A minibinder for a RelE/ParE family toxin

The surface our binder covers has a helix bearing an exposed phenylalanine, a stretch of beta strands, and several loops, one of them rich in acidic residues. It belongs to a RelE/ParE family toxin from a type II toxin-antitoxin system of the DPANN group.

Here is the target: MIDVVVTFDEDFAGQKYDQLKKDVKNNTSKPDKPTYSQLLDKIDQTILLLKKNPTKGNLIPRMYLNKKTFDMYQTNKIFRIELIGYWRLLYTIIGHPDHKEVMVLDFMDHDKYNKIFNYRKR

And here is our starting binder, a helical protein of 83 residues: MSEEEMKKRILIRLLAHIIRQLGKKYGDKEFGKEVKKAAKKEVKEGKNIDPAAILVKLAKEIAREKFGEEAEKELEKVIKYYQ

Here is the predicted structure of the unmutated complex.
Amino acid sequence: MIDVVVTFDEDFAGQKYDQLKKDVKNNTSKPDKPTYSQLLDKIDQTILLLKKNPTKGNLIPRMYLNKKTFDMYQTNKIFRIELIGYWRLLYTIIGHPDHKEVMVLDFMDHDKYNKIFNYRKR
Amino acid sequence: MSEEEMKKRILIRLLAHIIRQLGKKYGDKEFGKEVKKAAKKEVKEGKNIDPAAILVKLAKEIAREKFGEEAEKELEKVIKYYQ
């Protein structure tokens, strides 16, 4: 069994994760949206999942990657995995000599995800 | 953007991440930003300077100064694999 370490991109995803932990104190519920607590719990569950299976997510096809996505994440190897309430978590996999690293790049709702990757419905 | 330029940016990003993770291990969450800032200053002041090389040089020097010789050796071991 190869060791898998999960980290955050501290310049972006890490800050969002820390902010989410703070926002849990404001535990605001809406009927059709996950609470901050539900989102945080799902992110933490997903981290455990990825430690066991780094390729559980889906690789984002190259046709959706461009200069904009590269400027945001500094990699063309981007995986996505579903969270709760149509939220997605983005990560990359870094191969080290003696372990694999899953680096969380971002997490966002469906609308922001589609805007970033310019998905078309046709 | 050229493939060569893209590979350089990926390397610099990977090195910066490794440096930041080392700082966190030694209880200094600002270490990565400190090294990055120093590297940017030196690149601006120098000619024909490789940003990746300067980042590595400064990371090792500052890590030795702040965290000791073992931190510098650990950093060098990890970075060497990607150079």

Every structure and every effect we discuss comes from comparing computed models, and none is measured. Each design is compared with the parent, the best binder so far, and its changes carry forward only if it becomes the new parent.

We begin with I10L+K36E, which is disfavored by the calculation. In the parent, I10 on the first helix rests against the target's F70, and K36 on the second forms a salt bridge with the target's D11. The variant cannot be placed reliably, so repulsion between the new glutamate and D11 is only an inference.

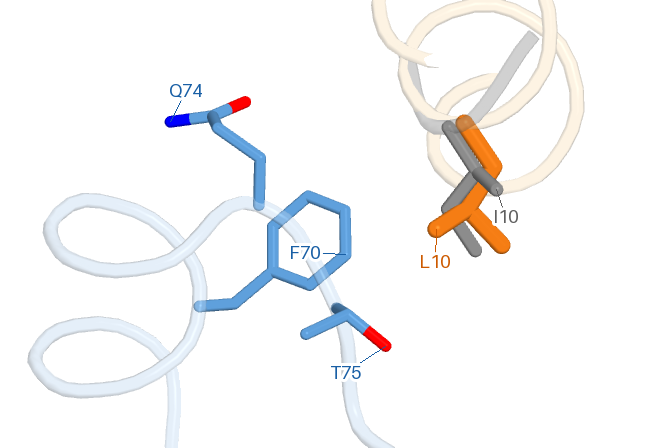
I10L beside target F70, Q74 and T75, with the old side chain gray, the new one orange and the target's residues blue. Only one of the repeated predictions is pictured each time, with dashes for its possible hydrogen bonds; only those that persist from model to model count as bonds in the text.

R9I+K36R is predicted to be tolerated, with no gain, so the parent stays. Isoleucine at binder position 9 gives up a salt bridge to the target's D71 but lies against F70 and Q74. Arginine at 36 preserves the positive charge and the pairing with the target's D11.

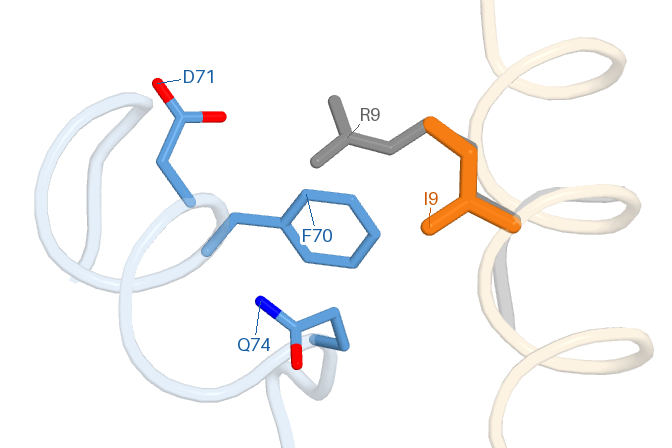
R9I with target F70, D71 and Q74.

Next, R9E+K33I is expected to hurt. The binder's K33 has no lasting contact to lose, while R9 pairs with the target's D71. No dependable complex emerges, but putting an acid opposite an acid is a plausible cause.

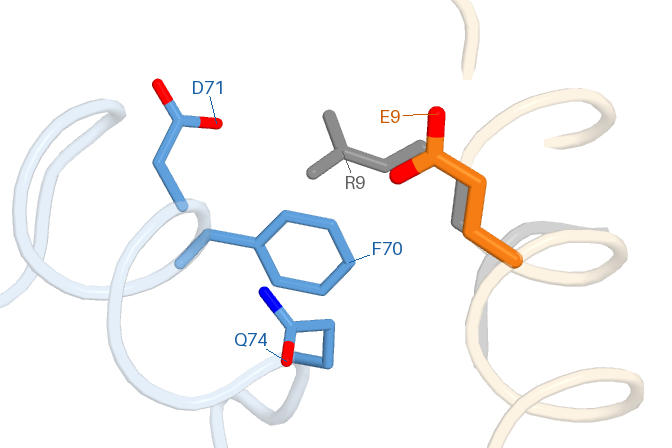
R9E near target F70, D71 and Q74.

The calculation favors L14I+R20H, which becomes the parent. On the first helix, H20 still leans on the target's E10 but lacks arginine's salt bridge to D11, and I14 only grazes the target's I94. Elsewhere, binder I10 gains contact with target T75, and binder Y81 with target G95 and H96, while R9 lets go of target D71 and Y82 of target H96. The benefit may lie in this resettling, and we cannot assign it to either change.

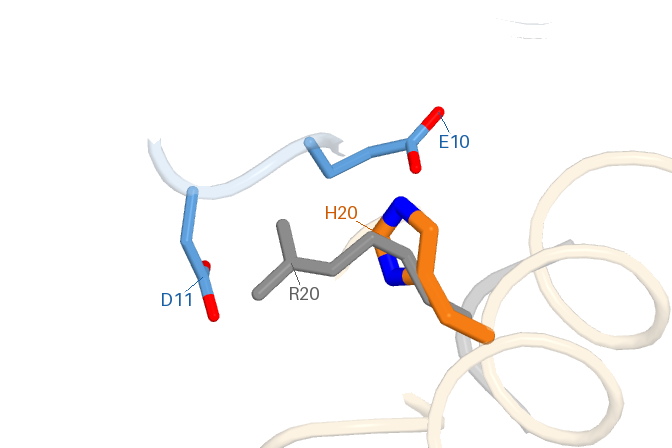
R20H beside target E10 and D11.

With H17F+H20K, the prediction is severe damage. The parent's H17 hydrogen bonds to target residues including T7 and E101, and sits against M103. A phenylalanine ring cannot make those bonds, which may be why no reliable arrangement is found, though the lysine could contribute.

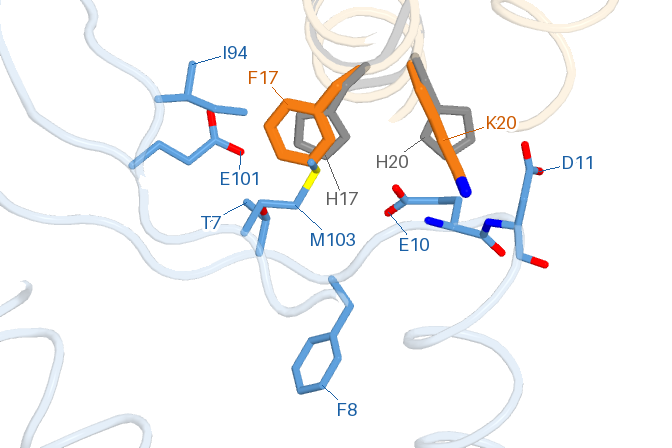
H17F+H20K laid onto the parent's pose, with target T7, E10, D11, E101 and M103.

M6Q+K60L is expected to help, and both changes carry forward. Glutamine, early in the first helix, keeps methionine's contact with the target's F70, and its amide adds a hydrogen bond to N76. Binder position 60, on the third helix, has no steady contact before or after. The new bond is an appealing explanation, but the changes are not tested apart.

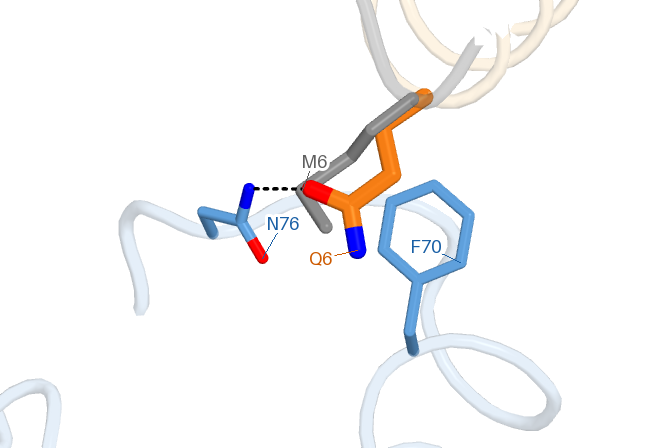
M6Q with target F70 and N76.

Now take H20R+Y82V, which the calculation disfavors. On the fourth helix, valine loses the hydrogen bond from Y82 to the backbone of the target's G95. Arginine recovers the bridge to the target's D11, but the binder's R13 and H17 both release target E10, which pairs with binder K24 instead. Either disturbance could be costly.

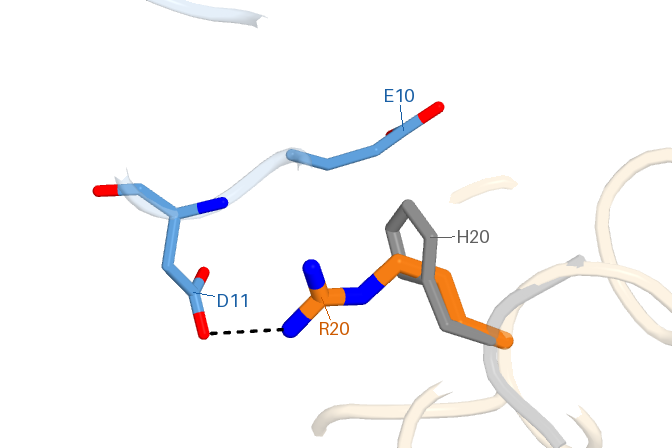
H20R beside target E10 and D11.

I18Y+H20Y is predicted to be highly damaging. In the parent, I18 just brushes the target's H96, and H20 lies on its E10. Two tyrosines may be too bulky here, although we have no trustworthy complex in which to check.

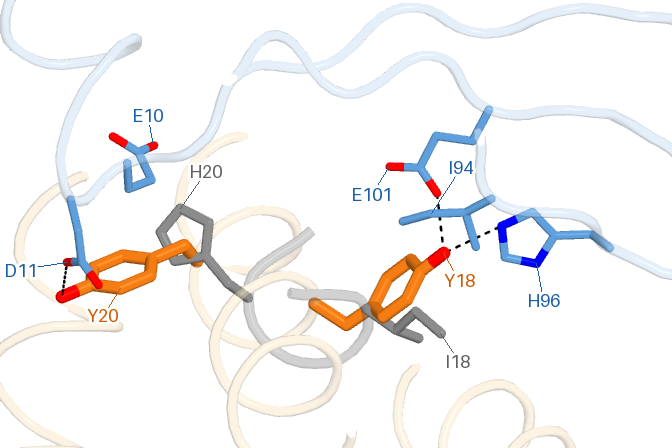
I18Y+H20Y among target E10, D11, I94, H96 and E101.

K36S+Y81F is strongly disfavored. Phenylalanine covers the target's G95, H96 and P97 as tyrosine does, whereas the short, neutral serine loses the bridge to D11. Binder R13 and H17 also leave target E10, and I10 leaves target T75. This suggests a poorer hold on the acidic loop.

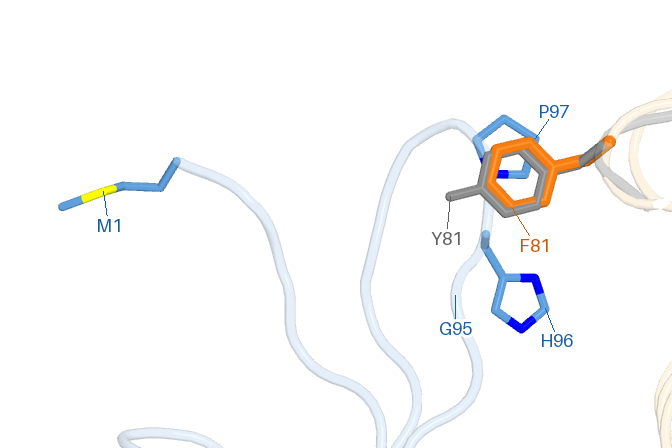
Y81F against target G95, H96 and P97.

On the fourth helix, V78G+Y81H is expected to hurt badly. Glycine removes a light touch on the target's H96 and P97, and histidine reaches only P97, where tyrosine spans G95 through P97. Binder Y82 gains a hydrogen bond to target H96, apparently too little to offset the lost packing. Glycine may also loosen the helix.

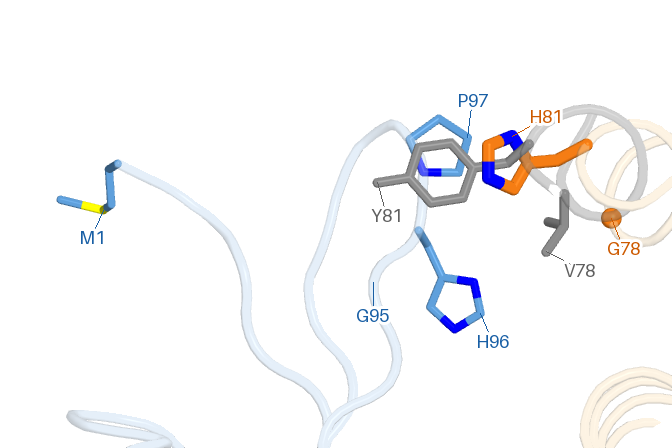
V78G+Y81H with target G95, H96 and P97.

The calculation heavily disfavors H20K+P51K. Binder position 51, on the third helix, makes no stable contact in either form. K20 bridges to the target's D11, but the binder's K36 loses that partner, and R13 and H17 lose target E10. A new salt bridge, it seems, can displace more than it supplies.

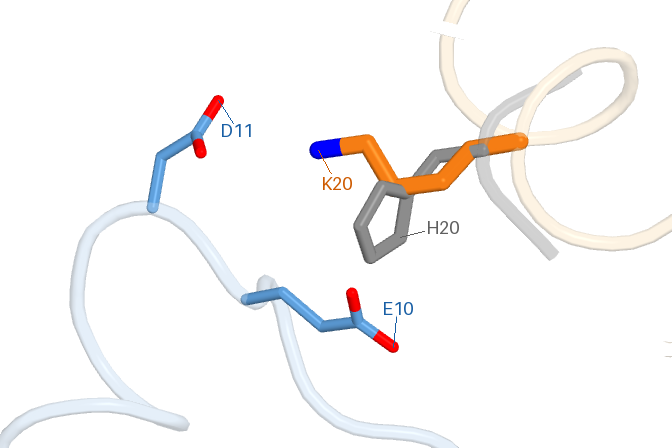
H20K near target E10 and D11.

For H17L+H20R, the predicted damage is large, and the binder's placement is uncertain. Leucine cannot reproduce the hydrogen bonds from H17 to the target's T7, E10 and E101. That fits the earlier phenylalanine result, though both designs also alter position 20.

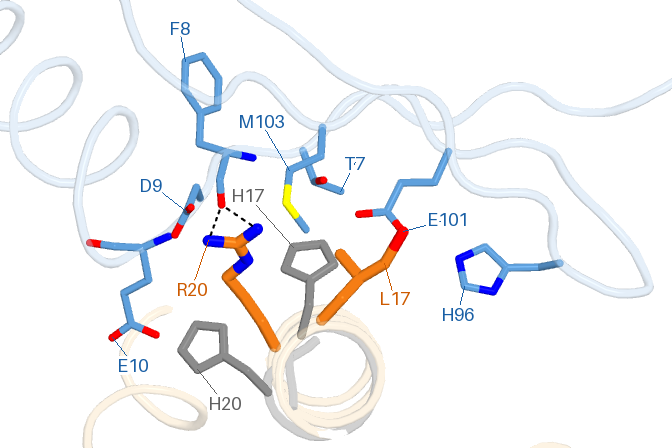
H17L+H20R with target T7, E10, E101 and M103.

R9Q+K36V is expected to hurt a great deal. Glutamine stays on the target's F70 but drops the hydrogen bond that R9 makes to Q74 in this parent. Valine cannot pair with the target's D11, and binder R13 and H17 again lose target E10. Serine at 36 shows the same pattern, so a positive charge there may help align the binder on this loop.

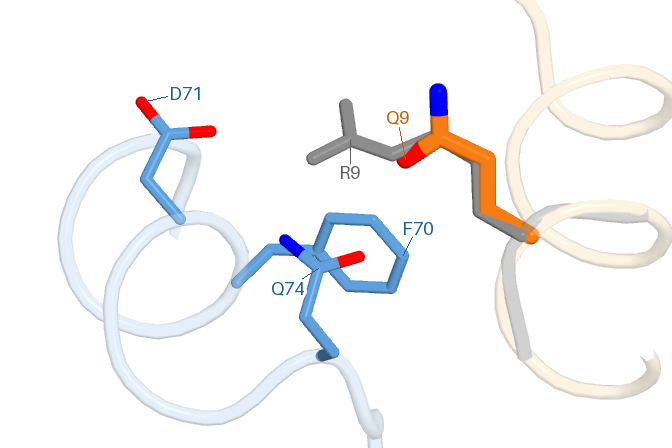
R9Q beside target F70, D71 and Q74.

Q6G+R9F is sharply disfavored by the calculation. The hydrogen bonds to the target's N76 and Q74 vanish, glycine offers nothing to F70, and the new phenylalanine only skims it. The binder shifts, with its M1 and I10 leaving target F70 and its L11 moving in. The replaced side chains probably help hold the first helix in register.

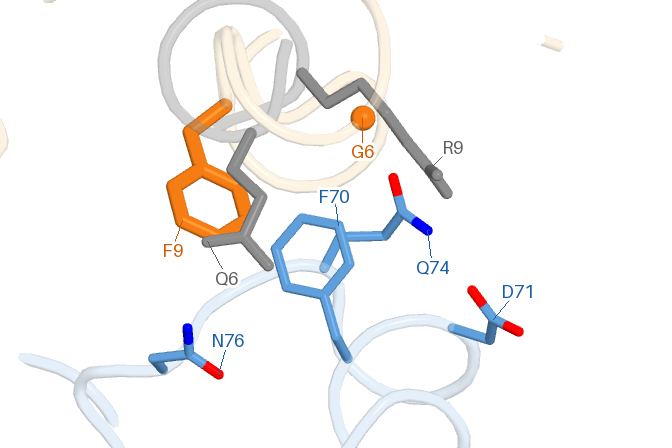
Q6G+R9F with target F70, D71, Q74 and N76.

I10T+Y81F is predicted to be advantageous, and becomes the parent. Threonine gives up the target's F70 but stays against T75 and hydrogen bonds to the backbone of Q74, a natural role for a small polar side chain beside a loop. Binder I14 now settles onto target I94, and F81 keeps tyrosine's contacts. Since Y81F also appears in a strongly disfavored design, threonine is the likelier source of the gain, but nothing isolates it.

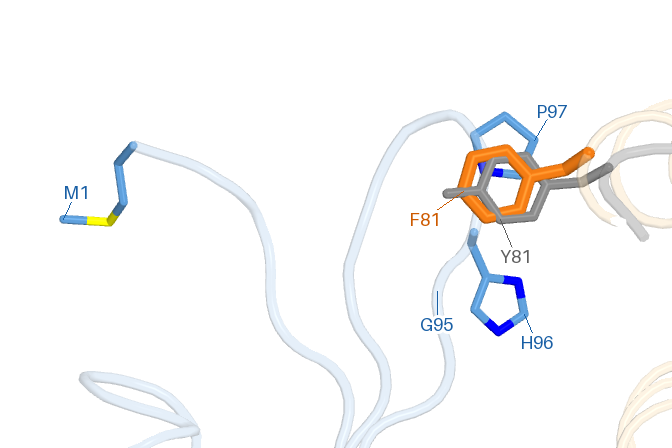
Y81F beside target G95, H96 and P97.

Q6M+R13Y comes out as neutral in the calculation, and is not kept. Methionine retains the target's F70 but loses the hydrogen bonds Q6 now makes to R62 and N76. Tyrosine trades salt bridges with the target's D9 and E10 for a hydrogen bond to D9 and broader packing that reaches M103 and L105. Binder H17 also loses target E10. Gains and losses may simply cancel.

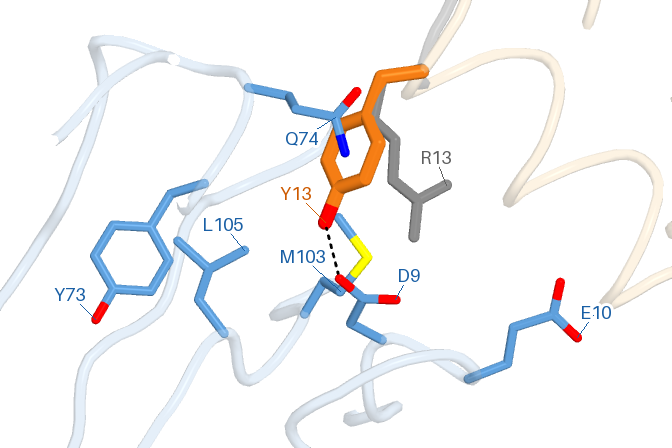
R13Y among target D9, E10, Q74, M103 and L105.

T10I+H20R is predicted to be very damaging. Both changes restore starting residues. Isoleucine returns to the target's F70 at the expense of the backbone bond to Q74, and binder I14 slips off target I94. Arginine regains target D11 while binder R13 and H17 lose E10, so the first helix seems to suffer in two places.

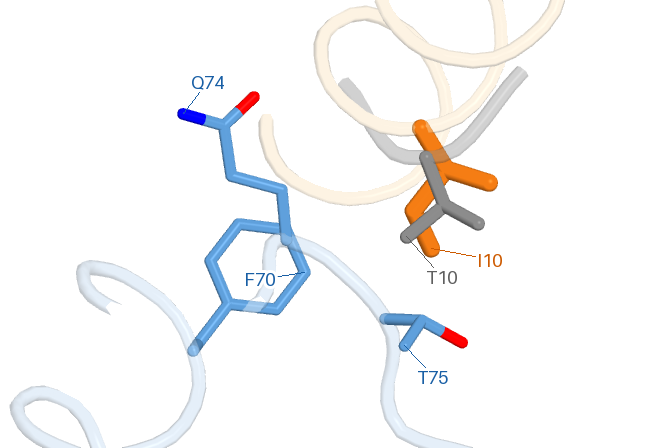
T10I with target F70, Q74 and T75.

H20R+Y82F is expected to hurt. Phenylalanine lies against the target's I94 and H96 but, lacking a hydroxyl, makes no bond to the G95 backbone. Binder I18 loses target H96, and arginine's bridge to D11 again comes with binder R13 and H17 leaving E10. Either change could be responsible.

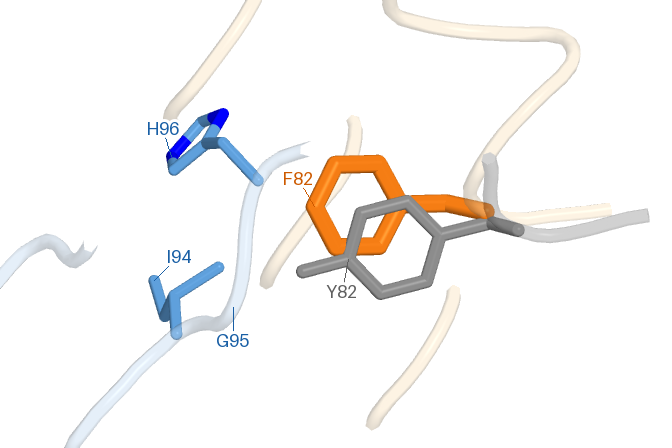
Y82F near target I94, G95 and H96.

The best design overall is therefore M6Q+I10T+L14I+R20H+K60L+Y81F. The calculation favors it strongly over the start, and its interface is predicted with confidence.

Here is its sequence: MSEEEQKKRTLIRILAHIIHQLGKKYGDKEFGKEVKKAAKKEVKEGKNIDPAAILVKLALEIAREKFGEEAEKELEKVIKFYQ

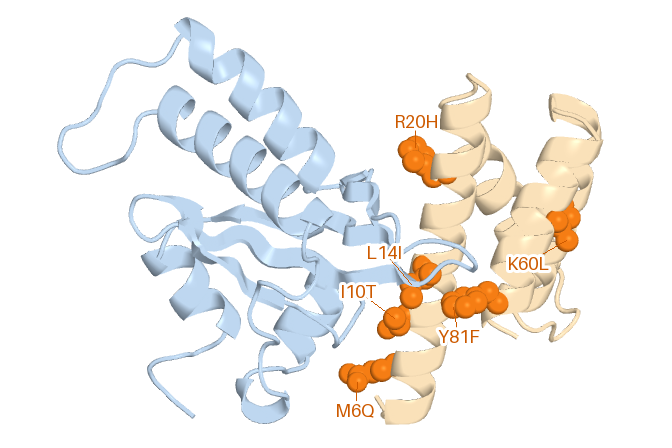
The whole final complex, with the target pale blue, the binder pale orange and side chains that differ from the start as orange spheres.

So what does this target want? Because the changes come in pairs, our reading of each position is an inference. Around the target's F70 and the loop from Q74 to N76, the predictions favor side chains that both pack and hydrogen bond, namely glutamine at binder position 6 and threonine at 10. Position 9 accepts arginine or, in the starting background, isoleucine. Over the strands, they favor histidine at 17, bonding to target T7 and E101, and an aliphatic residue at 14 against target I94.

At the acidic loop, the predictions favor histidine at binder position 20, with R13 and H17 engaging target E10, although tyrosine at 13 is tolerated alongside Q6M. They also favor keeping a positive charge at 36, even though its bridge to D11 is not among the final model's steady contacts. The target's G95 to P97 loop is best matched by phenylalanine or tyrosine at 81 and tyrosine at 82.

The predictions disfavor designs with acids at binder positions 9 or 36, glycine at 6 or 78, hydrophobic replacements at 17, or paired tyrosines at 18 and 20. They also disfavor every design that swaps H20 for arginine or lysine, however inviting the target's nearby acids look.